# Mutating an antibody Fv against methylmalonyl-CoA epimerase

Target, methylmalonyl-CoA epimerase from a Chloroflexota bacterium: MKRVHHVGIAVADLDAAIKLYTDTLGGRLERRGRVEGLEFALIDAGGDELELLAPDDAESAIGKFVKERGPGIHHVAYGVDDIHRELDRLRAAGLEQAGDVRTGVHGTPIVFLHPKSVGGVLTELVQE

Starting Fv, with heavy (HC) and light (LC) chains each numbered sequentially: VH: EVKLQESGPSLVKPSQTLSLTCSVTGDSVTSGFWSWIRQFPGNRLEYMGFVDYLGTIEYNPSLKSRISITRDTSKNQYYLDLNSVTTEDTAVYYCANFYFDYWGQGTTVTVSS VL: DIELTQSPATLSVTPGNSVSISCRASQSVYEIFDISFLFWYQQKSHESPRLLIKYANELQSGIPSRFSGSGSGTDFTLSINSVETEDLAVYFCQQDGEDTITFGGGTKLEIK

Here is the predicted structure of the unmutated complex.
């Protein structure tokens, strides 16, 4: 693990959350987009990144998260140099990935760790 | 190559404690997730619980009052204790590491007076 | 608890034909974005279960490509394209939910 790459935050309404994190809390909107099942916004918070995630479908994974738990922190992402090498090291230590390595919203490889293998906190690795 | 081997009694009387051992070779019980799963007559599978690399334990809530899973890192073994058994606990018991697709061969336990 | 209902309970097929086995959950299976915590196993007679499909659609290493999985939410499918005689087995779905891990009741695939 090199550093915290970003914190993912599930929100009910992306426009309202962008206004909160920019106009009120003083962050800067860097990028906004849509992928299947959600809209997202990347907020620069003094050099650190917040990833706002809003459902575009109440039955999506993010929609269910917000419905069942309310808005809140969804995951923490850590930067790594080589995602496959890090996965090999973590596997040898007993940690498990959840699903295959894929391309994240930043255009680089990402993978999630199985929540039970990291004490219940949803954790993402991002290759930098 | 990881191998798991169950051992223990094949016959247990009602109200007694069923105690099983899983011996692990090719990996350490201090690495990964080590679980117990049972299969009843008629094929129904039931997850029982695990112990993980941190020593964290999780039990199926339906068994929580009767189940204990422990490990012995010096012997590279982990254990199942199921208290107060009834004939409904008759099953094939497997040890397994869910996330690596390693299952033992299973051991049949009959609960009968 | 999330109850998993498999259908059909028994399925007979001529080798070379394709089949699908359904797994329906009583409530949505846990998901991380599009990663559904739904798994498929094959169990041949007198053997331990064998993992086929991880996270609904990821083929386990060493499993023939004629096996595939699909679905999300409450509805999942295991597909076997061009069934072979060695595919005679019982097939189980399994979910890794918030409460506890549960298995489906099984689908027996018979070869005609």
């Amino acid at each position: 693990m090199k550093r915290v790459h970003h914190v993912g935050i599930a929100v009910a309404d992306l426009d309202a959350a962008i206004k909160l994190y920019t106009d009120t809390l003083g962050g800067r909107l860097e990028r906004r987009g849509r992928v299947e099942g959600l809209e997202f916004a990347l907020i620069d918070a003094g050099g650190d990144e917040l990833e706002l995630l809003a459902p575009d479908d109440a039955e999506s994974a993010i929609g269910k998260f917000v419905k069942e738990r309310g808005p809140g922190i969804h995951h923490v992402a850590y930067g790594v140099d080589d995602i496959h090498r890090e996965l090999d090291r973590l596997r040898a230590a007993g940690l498990e990935q959840a699903g295959d390595v894929r391309t994240g919203v930043h255009g680089t490889p990402i993978v999630f760790l199985h929540p039970k293998s990291v004490g219940g906190v949803l954790t993402e690795l991002v290759q930098e | 190559e990881v191998k798991l081997q169950e051992s223990g009694p094949s016959l247990v009387k009602p109200s007694q404690t069923l105690s099983l051992t899983c011996s692990v070779t090719g990996d350490s019980v201090t690495s990964g997730f080590w679980s117990w799963i049972r299969q009843f007559p008629g094929n129904r599978l039931e997850y029982m619980g695990f112990v993980d690399y941190l020593g964290t334990i999780e039990y199926n809530p339906s068994l929580k009052s009767r189940i204990s899973i422990t490990r012995d890192t010096s012997k590279n073994q982990y254990y199942l204790d199921l208290n107060s058994v009834t004939t409904e606990d008759t099953a094939v018991y497997y040890c397994a590491n869910f996330y690596f697709d390693y299952w033992g061969q299973g051991t049949t336990v009959t609960v009968s007076s | 608890d999330i109850e998993l209902t498999q259908s059909p309970a028994t399925l007979s097929v001529t080798p070379g034909n394709s089949v699908s086995i359904s797994c329906r959950a009583s409530q949505s299976v846990y998901e991380i974005f599009d990663i559904s915590f739904l798994f498929w196993y094959q169990q041949k007679s007198h053997e331990s279960p064998r993992l086929l499909i991880k996270y609904a659609n990821e083929l386990q290493s060493g499993i023939p490509s004629r096996f595939s999985g699909s679905g999300s939410g409450t509805d999942f499918t295991l597909s076997i394209n061009s069934v072979e005689t060695e595919d005679l087995a019982v097939y189980f779905c399994q979910q890794d939910g918030e409460d506890t891990i549960t298995f489906g009741g099984g689908t027996k695939l018979e070869i005609k």

All structures and binding effects described here were predicted by computation, not measured.

## Trial 1

LC I35L/F37L/E58M scored far below the starting sequence, which remained the parent sequence. In CDR-L1, Leu35 lost contact with target Arg102, while Leu37 reached only His114 of the target patch (Ala98, His114, Pro115) that phenylalanine had covered. In CDR-L2, Met58 gave up glutamate's hydrogen bond to the target Asp100 backbone. Any of these losses may have contributed.

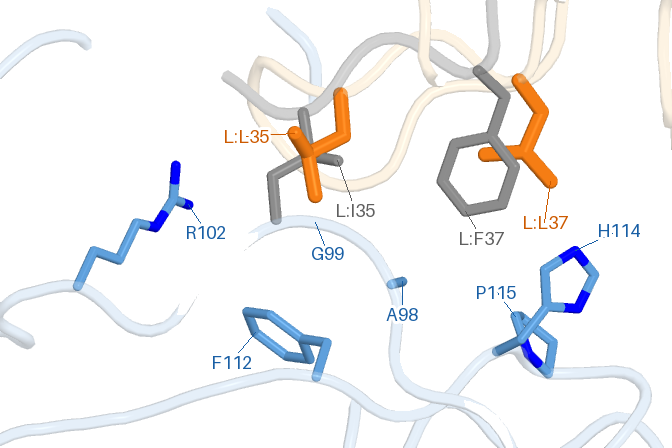
LC I35L/F37L near target Ala98, Arg102, His114 and Pro115, with old side chains gray, new ones orange and target residues blue. Here and below, any dashes link polar atoms that lie close in one sampled model; the text goes by what most predictions agree on, which may be fewer bonds.

## Trial 2

With LC E58R/D96S/I101P, predicted binding was greatly reduced. LC Arg58 turned a like-charge pairing with target Asp100 into a salt bridge but lost the backbone hydrogen bond. In CDR-L3, Ser96 lacked aspartate's salt bridge to target Lys116 and hydrogen bond to His114, and Pro101 lost a marginal contact. The new charge pair apparently could not compensate.

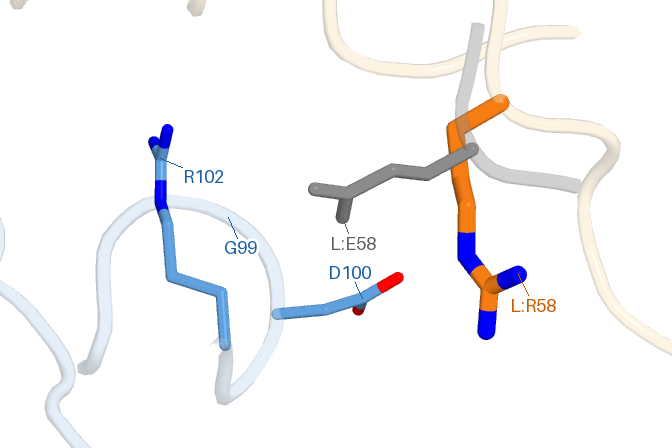
LC E58R beside target Gly99, Asp100 and Arg102.

## Trial 3

HC Y53N with LC Y55S/D96G severely underperformed the parent sequence in silico. The complex could not be modelled reliably, so the new contacts were unknown. Both tyrosines had rested against target loops while hydrogen bonding to backbone, HC Tyr53 at Ser117 and LC Tyr55 at Gln97. Removing them along with LC Asp96 probably cost too many anchors.

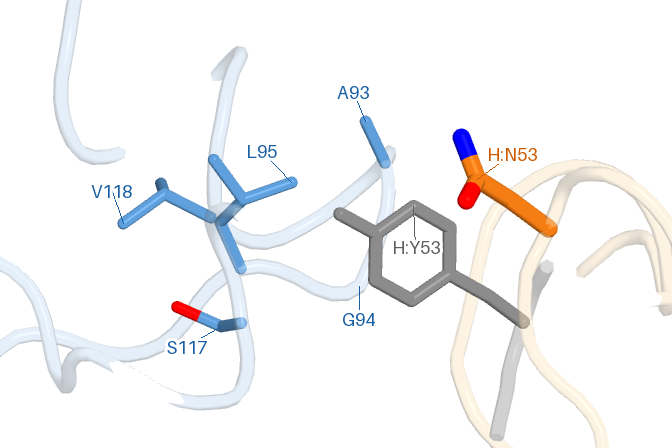
HC Y53N with target Gly94, Leu95 and Ser117.

## Trial 4

LC F33I/E58R was predicted to weaken binding. Phe33 of CDR-L1 had occupied a largely hydrophobic target site formed by Leu38, Leu53, Ile62, His74 and Phe112, whereas isoleucine here reached only Ile62 and Phe112. LC Arg58 again traded the backbone hydrogen bond at target Asp100 for a salt bridge. The two effects could not be separated.

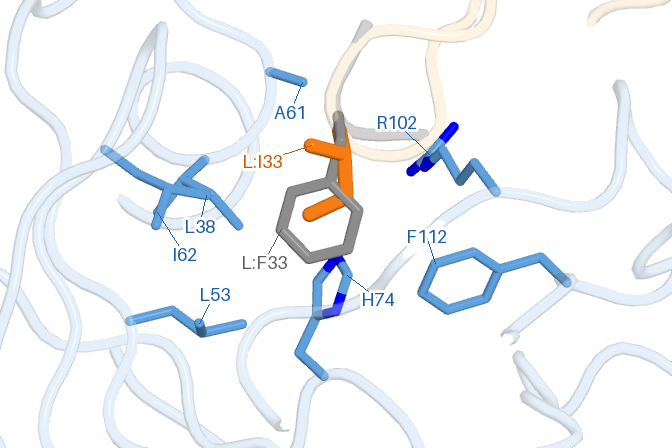
LC F33I among target Leu38, Leu53, Ile62, His74 and Phe112.

## Trial 5

LC E58V/D96G scored below the parent sequence. LC Val58 only grazed target Asp100, and LC Gly96 had no side chain to offer target His114 or Lys116. CDR-L1 also lost some packing against target Pro115 and Arg102. Losing the polar bonds of both carboxylates was a plausible cause.

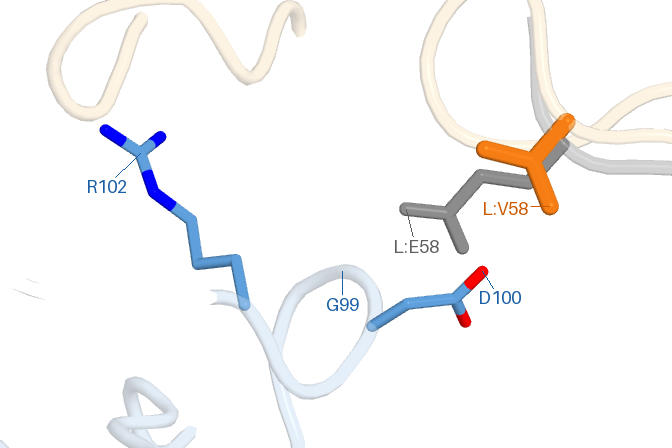
LC E58V near target Gly99, Asp100 and Arg102.

## Trial 6

Combining HC S31F with LC Y55M sharply reduced predicted binding. In CDR-H1, Phe31 touched target Ala93 but lost serine's hydrogen bond to the Ala92 backbone. LC Met55 kept contact with target Ala98 while losing Gly99 and the Gln97 backbone bond, although HC Tyr99 gained one there. Nonpolar side chains seemed poorly matched to these backbone groups.

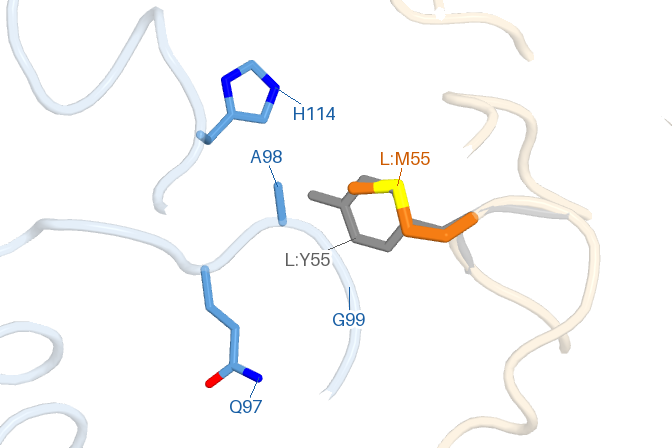
LC Y55M beside target Gln97, Ala98 and Gly99.

## Trial 7

HC D52S with LC S28E/F37R scored far below the parent sequence. No dependable binding arrangement emerged to explain the result. Previously, HC Asp52 had only brushed target Lys116, and LC Ser28 had hydrogen bonded to target Lys64. A charge at LC position 37, where an aromatic ring had met target Ala98 and Pro115, may have been costly.

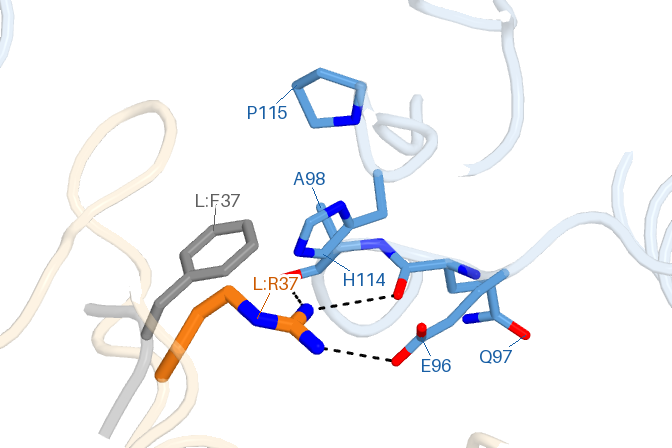
LC F37R with target Ala98, His114 and Pro115.

## Trial 8

HC S31R with LC F33I scored above the parent sequence and replaced it. HC Arg31 preserved the hydrogen bond to the target Ala92 backbone and added packing there. This time LC Ile33 retained phenylalanine's target partners except Leu53, and LC Glu58 gained a salt bridge to target Arg102. Isoleucine was evidently tolerated, though the gain may have come from the added contacts elsewhere.

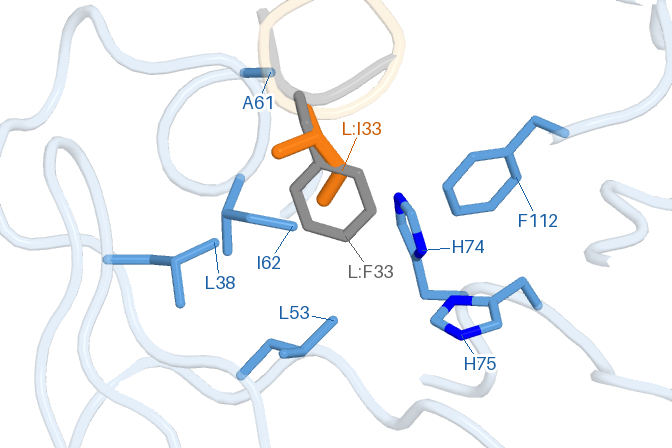
LC F33I amid target Leu38, Leu53, Ile62, His74 and Phe112.

## Trial 9

HC R31S/F33H/F100R was predicted to strengthen binding and became the parent sequence. Where HC Phe33 had offered only packing, histidine hydrogen bonded to target Ser117 and the Lys116 backbone. In CDR-H3, Phe100 had made no lasting contact, but arginine formed a salt bridge with target Glu96 and a hydrogen bond to the Arg91 backbone, despite that residue's like charge. The restored HC Ser31 made only faint contact, so the new polar bonds were the likelier source of the gain.

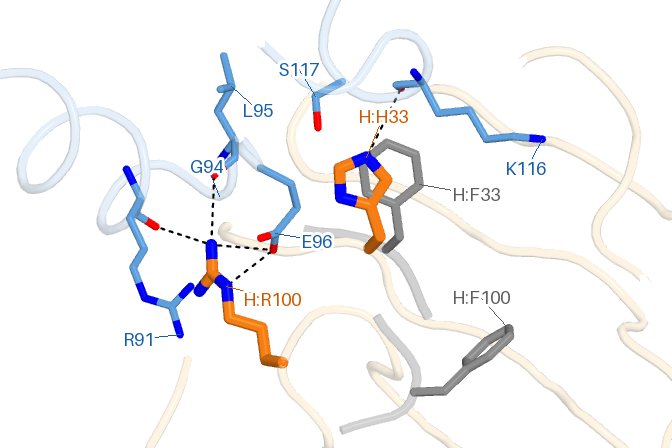
HC F33H/F100R near target Arg91, Glu96, Lys116 and Ser117.

## Trial 10

For HC Y53W/L54Y with LC E58Y, predicted binding was much reduced. HC Trp53 in CDR-H2 stayed against target Gly94 and Leu95 but lost the Ser117 backbone bond, and HC Tyr54 found no stable partner. LC Tyr58 lost the bonds to target Asp100 and Arg102, while HC His33 lost its bond to target Ser117. Extra aromatic bulk appeared a poor substitute for these polar links.

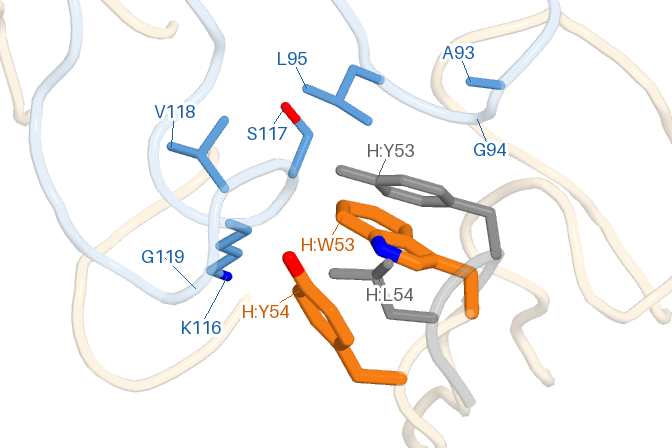
HC Y53W/L54Y beside target Gly94, Leu95 and Ser117.

## Trial 11

HC S31N/F98T with LC E98G underperformed in silico. HC Asn31 gained hydrogen bonds to the backbone of target Ala92 and Gly94, and HC position 98 had no persistent target contact before or after. LC Gly98 gave up a salt bridge to target Arg69, and HC His33 again lost its bond to target Ser117. Those losses may have outweighed the gains.

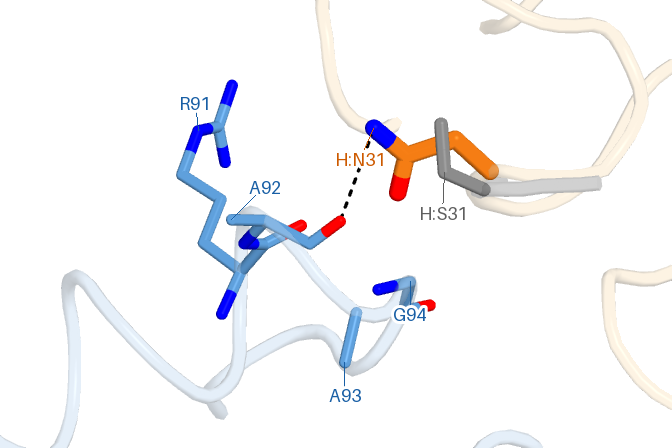
HC S31N near target Ala92, Ala93 and Gly94.

## Trial 12

LC Y30L/E31L/I35M reduced predicted binding. Within CDR-L1, position 30 moved from target Pro115 to Ser60 and Ala61, and position 35 from target Arg102 to Ala98 and Gly99. LC Leu31 could not keep glutamate's salt bridge to target Lys64. The more hydrophobic loop seemed less suited to a surface flanked by positive charges.

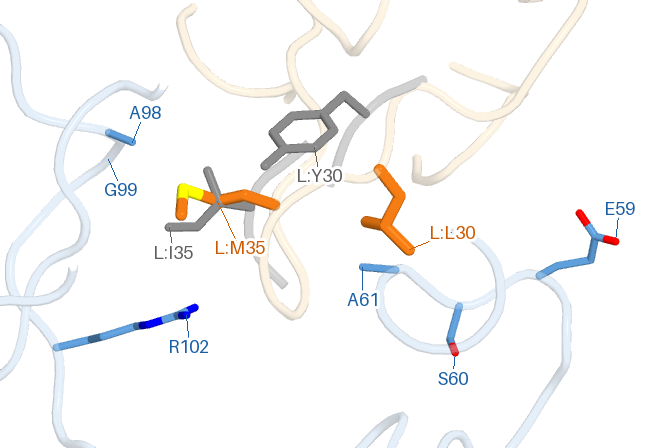
LC Y30L/I35M near target Ser60, Ala61, Ala98 and Gly99, with the old binder overlaid on the new pose.

## Trial 13

HC D52N/F98L with LC I33F outperformed the parent sequence in silico and was carried forward. HC Asn52 hydrogen bonded to the target Lys116 backbone, plausibly because an amide can donate a bond where aspartate cannot. LC Phe33 regained target Leu53 and His74, and HC Ser31 gained a bond to the target Gly94 backbone. HC Leu98 made no sustained target contact. No one mutation could be credited.

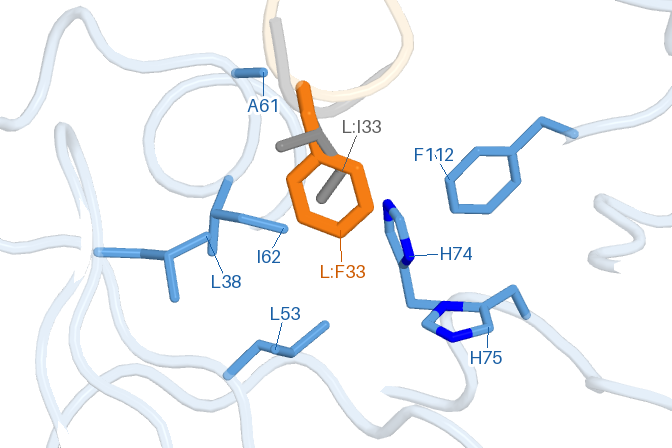
LC I33F among target Leu38, Leu53, Ile62, His74 and Phe112.

## Trial 14

HC S31L with LC D34R/F37Y was predicted to weaken binding greatly and was not kept. HC Leu31 exchanged hydrogen bonds to the backbone of target Ala92 and Gly94 for contact with Ala93. Reversing the charge at LC position 34 switched its salt bridge from target Arg102 to Glu36. LC Tyr37 kept phenylalanine's contacts, so the other mutations were likelier causes, though a cost from its hydroxyl remained possible.

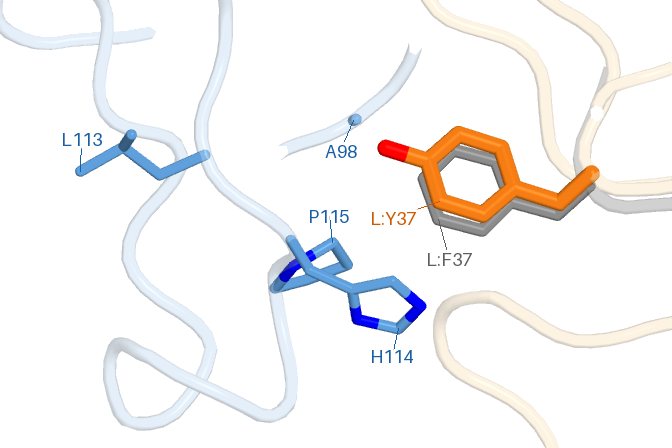
LC F37Y beside target Ala98, His114 and Pro115.

## Final design and what the predictions favored

The best design came from trial 13 and scored far above the start, with a confidently predicted interface. It carried HC F33H/D52N/F98L/F100R, and its LC had returned to the starting sequence.

Final sequence: VH: EVKLQESGPSLVKPSQTLSLTCSVTGDSVTSGHWSWIRQFPGNRLEYMGFVNYLGTIEYNPSLKSRISITRDTSKNQYYLDLNSVTTEDTAVYYCANLYRDYWGQGTTVTVSS VL: DIELTQSPATLSVTPGNSVSISCRASQSVYEIFDISFLFWYQQKSHESPRLLIKYANELQSGIPSRFSGSGSGTDFTLSINSVETEDLAVYFCQQDGEDTITFGGGTKLEIK

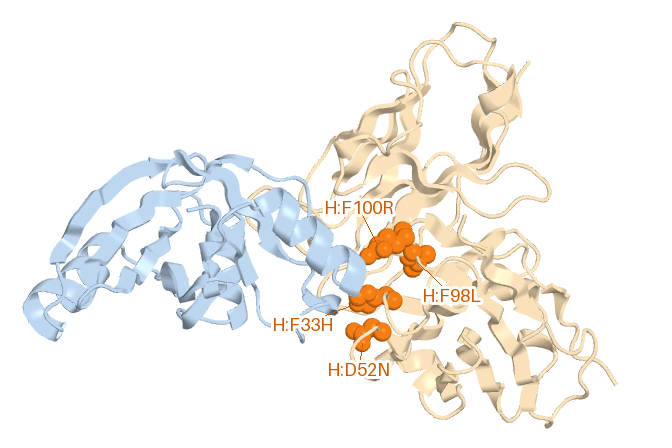
The whole final complex, with the target pale blue, the binder pale orange and side chains that differ from the start as orange spheres.

Because every trial combined mutations, preferences at single positions were inferred. On the HC, the predictions favored polar side chains able to reach target backbone. His33, Asn52 and Tyr53 bonded to target Lys116 and Ser117, while Arg100 engaged target Arg91 and Glu96. HC position 31 accepted serine or arginine, both hydrogen bond donors, beside target Ala92.

On the LC, they favored hydrophobic packing bordered by acidic residues. Phe33 filled the target site around Leu38, Ile62 and Phe112, where isoleucine was also tolerated, and Phe37 and Tyr55 covered the target Ala98 region. LC Glu31, Asp34, Asp96 and Glu98 paired with target Lys64, Arg102, Lys116 and Arg69, respectively.

The predictions disfavored designs that removed those charges, put phenylalanine or leucine at HC position 31, or replaced HC Tyr53, LC Phe37 or LC Tyr55. They also disfavored every design that replaced LC Glu58, whose hydrogen bond to the target Asp100 backbone appeared worth keeping despite the neighboring like charge.